# Swaps in an antibody Fv against a Myxococcia polyhydroxyalkanoic acid system protein

The target, a polyhydroxyalkanoic acid system protein from Myxococcia (possibly one domain of it): MAKVVVQQNHSLSPDEAISKIAGFQEMMAKYGVKAKWKGHHADLKGLGVSGSIDVSDSEVVVTLKLGMMAKAAGVDADRLKKSIEKRLGPALSDG

The starting Fv: VH: QVQLVQSGAEVKKPGASVKVSCKAFGYSFTMVFIHWVRQAPGQGLEWVGWILMSRGNTNYAQKFQGRVTMTRDTSISTAYMELSRLRSDDTAVYYCARYSLRKPDENIWGQGTMVTVSS VL: DIQMTQSPSSVSASVGDRVTIACRASESVRSFLNWYQQRPGKAPQLLIYAADILLSGVPSRFSGSGSGTDFTLTINSLQPEDFATYYCQQSYSTPFTFGGGTKLEIK

Here is the predicted structure of the unmutated complex.
């Protein structure tokens, strides 16, 4: 399954949580993936990846789906999941 | 600036083969596909396939499977499409198009190569 | 194969008009939808990827919307250079099929 879901708890406000994940968004931008925010929800959009970020009072949930070009280029769902976890965990744990 | 420059027009007889080149200037190949798309006179766009420049792996539309071969030579930044056993309904402009997953703003098309198949 | 159906097949409009072009996929392509402009005698050019993200340099009068199966390209305040043929293309699953095109003509 070429779907990735990462959940990370936080004790921040949603706006603070969004500011703390700026590094994750910068990483995604290097791969041509843009975040389009509406409130505390973002659509993640790129040529080879689509997804979302949902920010609540208690958690951030990132969902990604890989298209055929991303898979053919060697993007691995399990490694991507771990990479996202490594960024979200530390960013949100100080709250 | 990236540019895609294709080889010149070809006139071929039925049963022959054609090999179109697509040279890319001014870019890296990381996560870059070259897609091949054709357009018969007065018609719409038809996807032929892609090649991933870094690895050389390909994907062809089923109607071309067995007649098309896509290759690349990274040392000269060039992709190739070869279509064999040509017939009159292969007459079309053949385009290469860059498709970079990392840098979508660099996604451009070559100028096209007219391939005419007639006796 | 995923079929892409564009409508209308052609439209006549005047400079300054607003035009909307529809594209429907036979099954969900999520947001993997591109829009292209092809001027007569020229190669197509990518305008929009991921359904609604404009390439750098594309005028803001162009916009895209939609997800799943139903997509729209909108051109606000048409300019003379916008009279061209427009294609949608899904990039979710190979073969990466195109719509049949919409020819935008001067009225």
């Amino acid at each position: 399954m070429a779907k990735v879901v990462v959940q990370q708890n936080h004790s921040l406000s949603p706006d603070e949580a969004i500011s703390k994940i700026a590094g994750f968004q910068e990483m995604m931008a290097k791969y041509g993936v843009k975040a389009k925010w509406k409130g505390h929800h973002a659509d993640l959009k790129g040529l080879g990846v689509s997804g979302s970020i949902d920010v609540s009072d208690s958690e951030v949930v990132v969902t990604l789906k890989l298209g055929m070009m991303a898979k053919a280029a060697g993007v691995d769902a399990d490694r991507l999941k771990k990479s996202i976890e490594k960024r979200l965990g530390p960013a949100l744990s100080d709250g | 600036q990236v540019q895609l420059v294709q080889s010149g027009a070809e006139v071929k007889k039925p049963g022959a083969s054609v090999k179109v080149s697509c040279k890319a200037f001014g870019y890296s190949f990381t996560m870059v596909f070259i897609h091949w798309v054709r357009q018969a006179p007065g018609q719409g766009l038809e996807w032929v396939g892609w090649i991933l420049m870094s690895r050389g792996n390909t994907n062809y539309a089923q109607k071309f499977q067995g007649r098309v071969t896509m290759t690349r030579d990274t040392s000269i930044s060039t992709a190739y499409m070869e279509l064999s056993r040509l017939r009159s309904d292969d007459t079309a402009v053949y385009y290469c198009a860059r498709y970079s997953l990392r840098k979508p703003d660099e996604n451009i098309w070559g100028q096209g190569t007219m391939v005419t198949v007639s006796s | 194969d995923i079929q892409m159906t564009q409508s209308p097949s052609s439209v006549s409009a005047s400079v300054g008009d607003r035009v909307t072009i529809a594209c429907r996929a036979s099954e969900s392509v999520r947001s993997f939808l591109n829009w292209y402009q092809q001027r007569p005698g020229k190669a197509p050019q990518l305008l929009i990827y991921a359904a609604d993200i404009l390439l750098s340099g594309v005028p803001s009068r162009f916009s895209g919307s939609g997800s799943g199966t139903d997509f729209t390209l909108t051109i606000n305040s048409l300019q003379p250079e916008d009279f061209a043929t427009y294609y949608c293309q899904q990039s979710y699953s190979t073969p990466f099929t195109f719509g049949g095109g919409t020819k935008l003509e001067i009225k």

HC and LC mark the binder's heavy and light chains, and residues without a prefix belong to the target. Numbering is sequential along each chain and follows no antibody scheme. All structures and outcomes here are computed predictions that have not been verified by experiment.

In the starting model, HC F33, HC W50 and HC L52 covered a helical patch made of M69, A72 and A73. CDR-H3 and the light chain met around loop residue L47. The light chain also faced G48 through S50 and the strand lysines K34, K36, K45 and K65. Each mutant was built on, and compared with, the best design so far, which I call the reference.

## Mutant 1: HC L to S at position 52

Put simply, L to S at HC position 52 was predicted to make the binder stick far less tightly. The leucine had rested against A73, and with serine the complex could not be placed reliably. Serine may have been too small to hold this edge of the helix. The starting design stayed the reference.

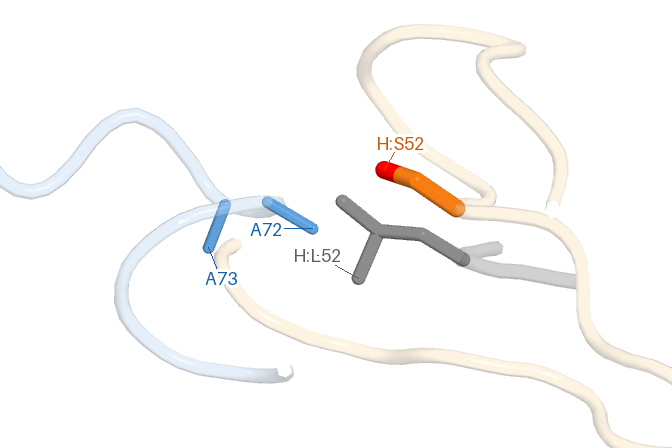
HC L to S at position 52 beside A72 and A73, with the old side chain gray, the new one orange and target residues blue. Each close-up shows one of several predicted models, with close polar atoms joined by dashes; only those that persist from model to model count as bonds in the text.

## Mutant 2: HC L to T at position 101

Given L to T at HC position 101, the model expected diminished binding, and the swap was dropped. This CDR-H3 leucine had spanned L47, M69 and A70, whereas threonine hydrogen-bonded to Q7 in a different binding pose. A shorter, more polar side chain probably could not bridge the hydrophobic loop and helix.

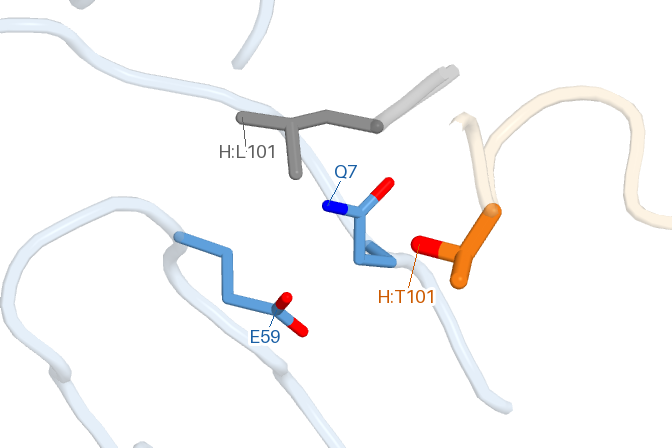
HC L to T at position 101 near Q7 and E59, with the old binder laid onto the new pose.

## Mutant 3: HC R to G at position 55

As for R to G at HC position 55, predicted binding ended up worse, so arginine stayed. It had only grazed A72, A73 and G74, yet with glycine, which made no lasting contact, the Fv docked differently. Such light contacts hardly explain the loss, though glycine may have loosened CDR-H2.

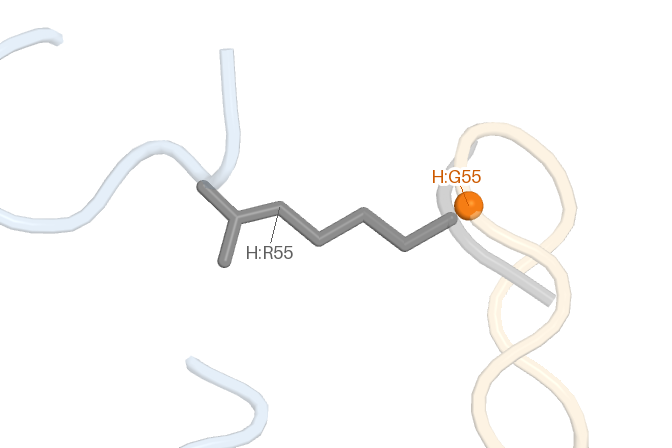
HC R to G at position 55, with the old binder laid onto the new pose and no target residue close enough to draw.

## Mutant 4: LC Y to E at position 92

Once Y to E at LC position 92 was made, the modelled interaction was strengthened, and this became the reference. The CDR-L3 tyrosine had brushed G67 and M68, and glutamate brushed only M68. Elsewhere, LC R30 lost its close approach to the similarly charged K65, LC I53 reached K36, and LC F32 let go of S50. The benefit may have been indirect, through less repulsion at K65.

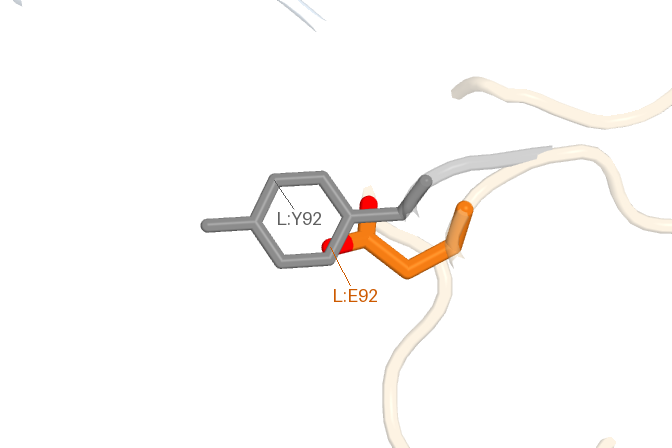
LC Y to E at position 92, with no target residue close enough to draw.

## Mutant 5: HC F to V at position 33 and HC R to W at position 55

In short, F to V at HC position 33 with R to W at HC position 55 gave a far weaker predicted grip, and neither was kept. The phenylalanine had covered M69, A72 and A73, while the arginine sat at the rim. No dependable binding arrangement emerged. Losing the ring or adding bulk at the rim could each have been responsible.

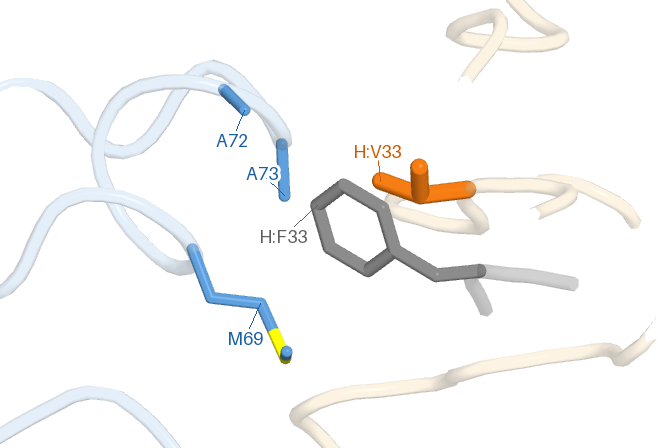
HC F to V at position 33, with M69, A72 and A73.

## Mutant 6: LC N to V at position 34 and LC E to V at position 92

With N to V at LC position 34 and E to V at LC position 92, the model expected poorer binding, so the reference stood. LC position 34 lost its faint contact with L47, and LC V92 made a backbone-to-backbone hydrogen bond with D57 in a changed pose. Such a bond needs no particular side chain, and the blame cannot be divided between the swaps.

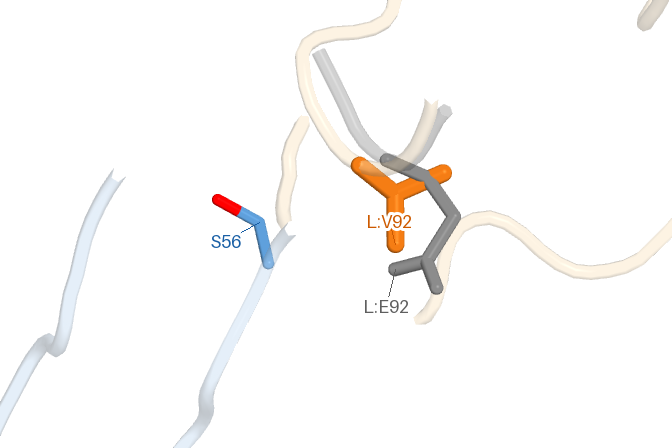
LC E to V at position 92 near S56, with the old binder laid onto the new pose.

## Mutant 7: HC L to N at position 52 and LC I to E at position 53

As for L to N at HC position 52 plus I to E at LC position 53, the binder was predicted to do about as well as before, and the pair was not carried forward. HC N52 traded packing against A73 for a hydrogen bond to the A72 backbone, while HC N57 lost its own bond there. LC E53 formed a salt bridge with K36 and still touched K45, but gave up K34. Polar gains seem to have roughly offset the losses.

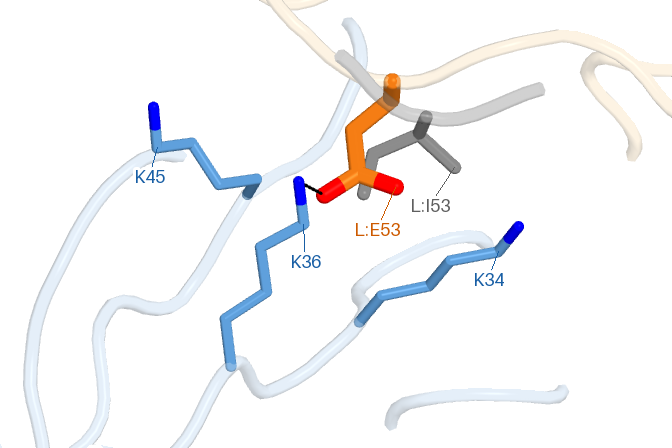
LC I to E at position 53, with K34, K36 and K45.

## Mutant 8: LC R to D at position 30 and LC F to Y at position 32

Once R to D at LC position 30 and F to Y at LC position 32 were in place, the computed interaction was stronger, and both joined the reference. The arginine had been leaning on M1, whereas aspartate formed a salt bridge with K65.

Tyrosine kept the phenylalanine's contacts with L47, G48, V49 and G67. It added packing and a hydrogen bond with S50, plus bonds to the backbone of G48, S50, K65 and G67. Glycines leave backbone accessible, which plausibly suits a ring tipped with a hydroxyl. HC R102 meanwhile lost its hold on Y31 and G32. Both CDR-L1 swaps made chemical sense, but neither was tested alone.

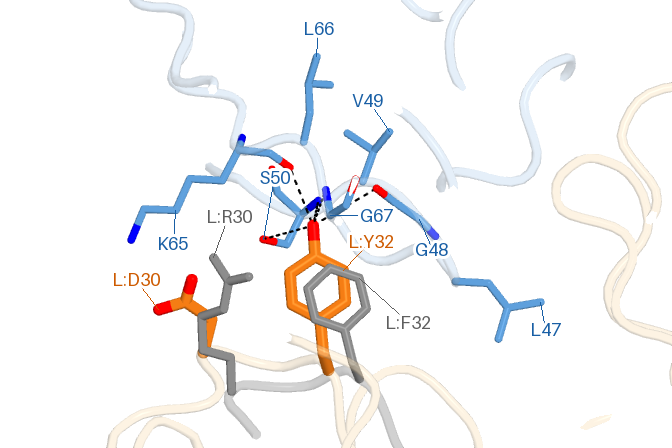
LC F to Y at position 32 and R to D at position 30, with L47 through S50 and K65 through G67.

## Mutant 9: HC P to Y at position 104 and LC S to L at position 31

Put simply, P to Y at HC position 104 with S to L at LC position 31 loosened predicted binding, and both were discarded. The proline had sat against L47, but tyrosine met G32 instead. Leucine pressed on K45, which serine had only skimmed. LC Y32 also lost packing with L47 and S50, so reduced coverage of L47 may have outweighed new contacts around Y31 and G32.

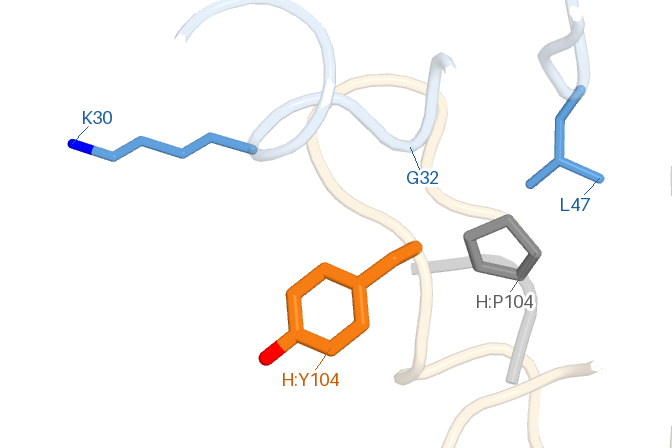
HC P to Y at position 104, with K30, G32 and L47.

## Mutant 10: LC S to M at position 31 and LC I to V at position 53

Given S to M at LC position 31 and I to V at LC position 53, the model expected essentially unaltered binding, and the reference stayed. Methionine lay more fully against K45 and S50 than serine had, while the shorter valine kept K34 and K45 but missed K36. These changes, along with some reshuffled hydrogen bonds, may have cancelled out.

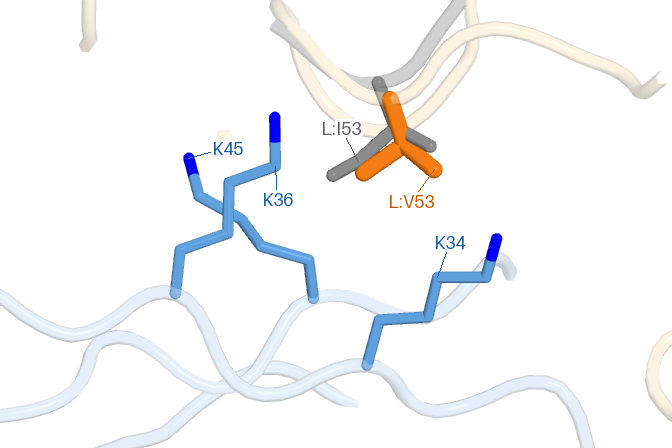
LC I to V at position 53, with K34, K36 and K45.

## Mutant 11: HC F to W at position 33

As for F to W at HC position 33, the binder fared worse in the prediction, so phenylalanine remained. Tryptophan kept M69 and A73 but lost A72, and LC A50 lost its backbone hydrogen bond to K45. New contacts from HC H35 to M69 and HC L101 to G48 did not compensate. The larger ring probably fitted the helix less well.

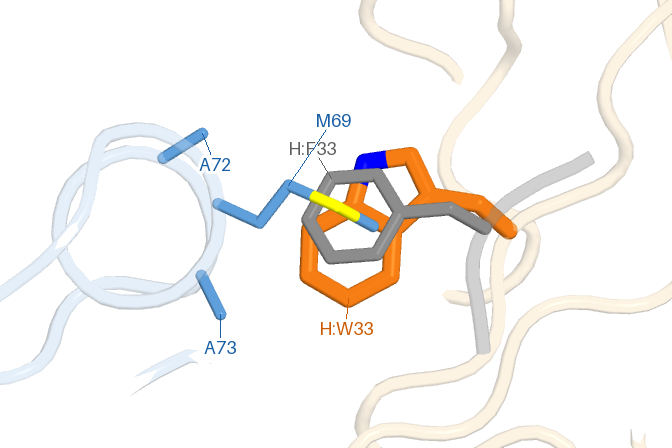
HC F to W at position 33, with M69, A72 and A73.

## Mutant 12: HC R to E at position 102 and LC Y to L at position 49

After R to E at HC position 102 and Y to L at LC position 49, the modelled interaction was undermined, and the pair was dropped. Arginine had hydrogen-bonded to the K30 backbone, whereas glutamate, which cannot donate such a bond, only skirted A29 through G32. Leucine retained the tyrosine's contacts with G46 and L47, but the bond from LC A50 to K45 disappeared. Either swap could have carried the cost.

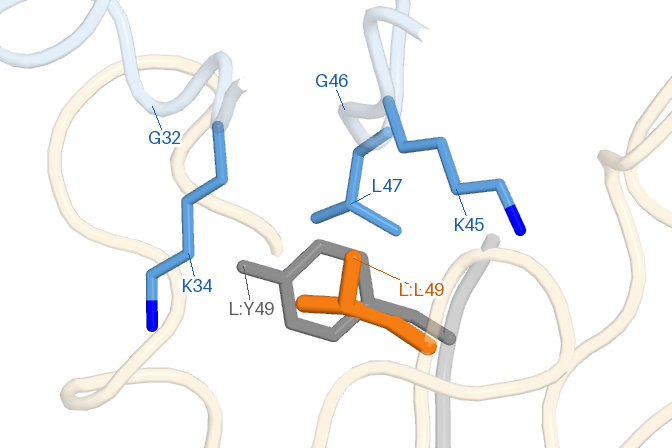
LC Y to L at position 49, with G32, K34, K45, G46 and L47.

## Mutant 13: LC E to Y at position 92

In short, E to Y at LC position 92 left predicted binding about where it was, and glutamate stayed. Tyrosine leaned on M1 where glutamate had grazed M68, and LC Y32 lost its bond to G67. This reversal of mutant 4 suggests that glutamate mattered mainly while LC position 30 was still an arginine.

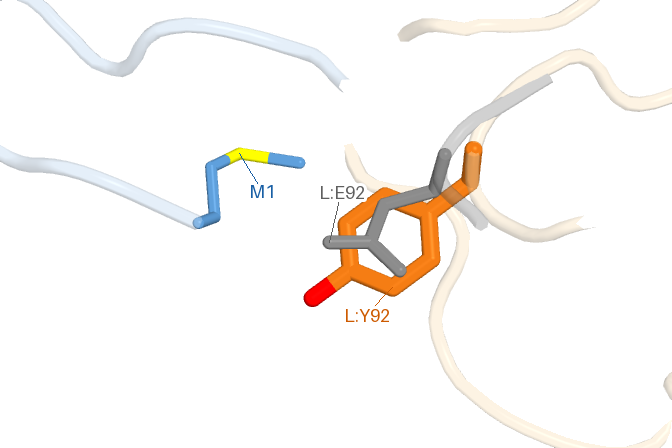
LC E to Y at position 92, with M1.

## Mutant 14: HC N to T at position 107

Given N to T at HC position 107, the model expected improved binding, and this became the reference. Both side chains made only glancing contact with L47, so direct contacts do not explain the gain. HC Y99 settled against L47, although hydrogen bonds from HC R102 to K30 and from LC Y32 to the S50 side chain were lost. Threonine may have helped by adjusting the shape of CDR-H3.

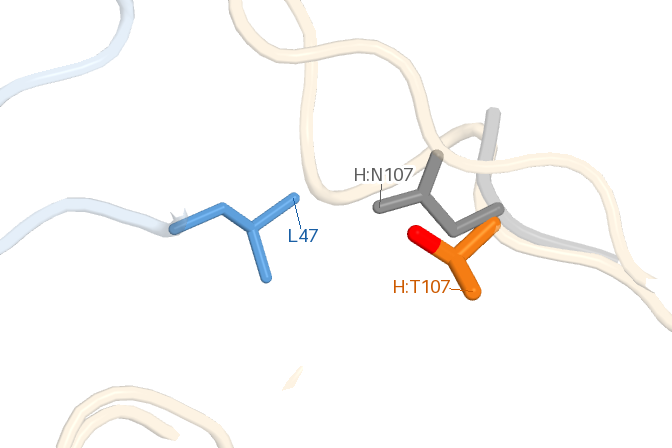
HC N to T at position 107, with L47.

## Mutant 15: LC Y to V at position 49

As for Y to V at LC position 49, computed binding came out worse, and tyrosine was retained. This framework ring had covered G46 and L47, while valine reached only L47. LC Y32 regained its bond to S50, but that apparently did not make up for the smaller footprint on the loop.

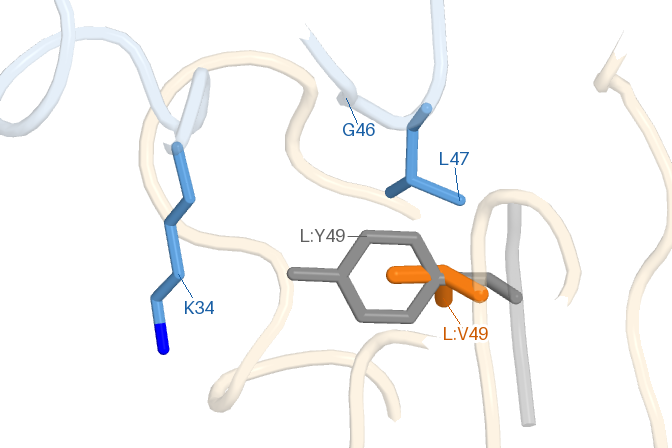
LC Y to V at position 49, with K34, G46 and L47.

## Mutant 16: HC L to T at position 101 and LC S to E at position 31

Once L to T at HC position 101 and S to E at LC position 31 were made, the predicted interaction was weakened, and neither was kept. Threonine held M69 but lost L47. Replacing a barely engaged serine, glutamate formed a salt bridge with K45 but also approached the negatively charged D43. Mutant 2 makes the threonine a likely contributor, though repulsion may have added to the loss.

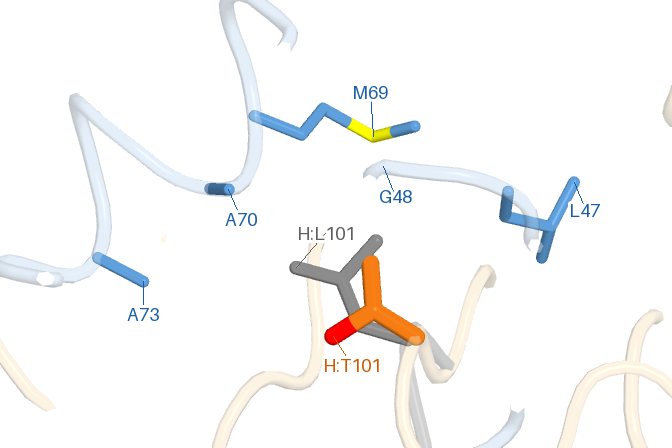
HC L to T at position 101, with L47, G48, M69, A70 and A73.

## Mutant 17: HC S to D at position 100

Put simply, S to D at HC position 100 was predicted to leave the binder sticking much as before, so the reference was unchanged. Either residue only brushed L47, which may explain the tolerance. Added hydrogen bonds from LC D30 and LC Y32 to S50 brought no clear benefit.

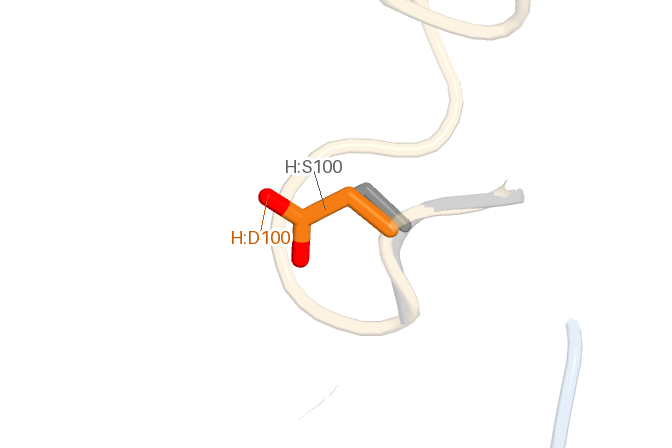
HC S to D at position 100, with no target residue close enough to draw.

## The best design and what this target wants

The best design overall was mutant 14: VH: QVQLVQSGAEVKKPGASVKVSCKAFGYSFTMVFIHWVRQAPGQGLEWVGWILMSRGNTNYAQKFQGRVTMTRDTSISTAYMELSRLRSDDTAVYYCARYSLRKPDETIWGQGTMVTVSS VL: DIQMTQSPSSVSASVGDRVTIACRASESVDSYLNWYQQRPGKAPQLLIYAADILLSGVPSRFSGSGSGTDFTLTINSLQPEDFATYYCQQSESTPFTFGGGTKLEIK

It carried R to D at position 30, F to Y at position 32 and Y to E at position 92 in the LC, plus N to T at position 107 in the HC. Its predicted binding was far better than that of the start, and its interface was modelled with confidence.

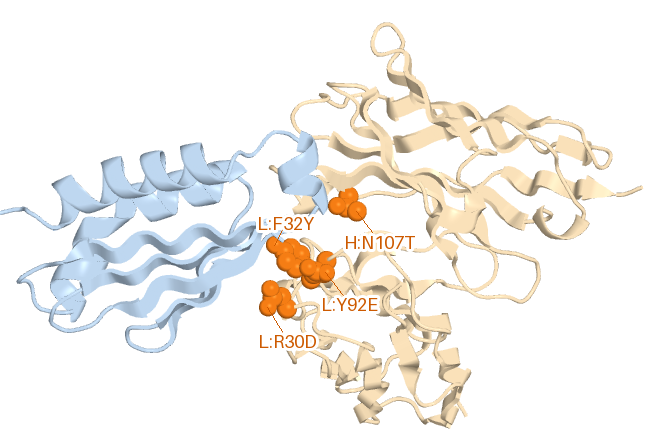
The final complex, with the target pale blue, the binder pale orange and side chains that differ from the start as orange spheres.

The predictions favored well-fitted hydrophobic cover over L47 and the helix around M69. That meant phenylalanine at HC position 33 and leucine at HC position 101, with HC Y99, HC P104 and LC Y49 around L47 and threonine at HC position 107 in support. HC W50, HC L52 and LC F96 completed the cover on the helix, although asparagine was tolerated at HC position 52 in a paired swap.

Along the strands, they favored aspartate at LC position 30 facing K65, together with tyrosine at LC position 32 bonding to the target backbone. LC D52 paired with K36 and K45. LC position 53 and HC position 100 looked more permissive, and LC position 92 accepted glutamate or tyrosine once CDR-L1 had changed.

The predictions argued against serine at HC position 52, glycine at HC position 55, threonine at HC position 101, a resized side chain at HC position 33 and a smaller one at LC position 49. Positive charge beside K65 also appeared worth avoiding.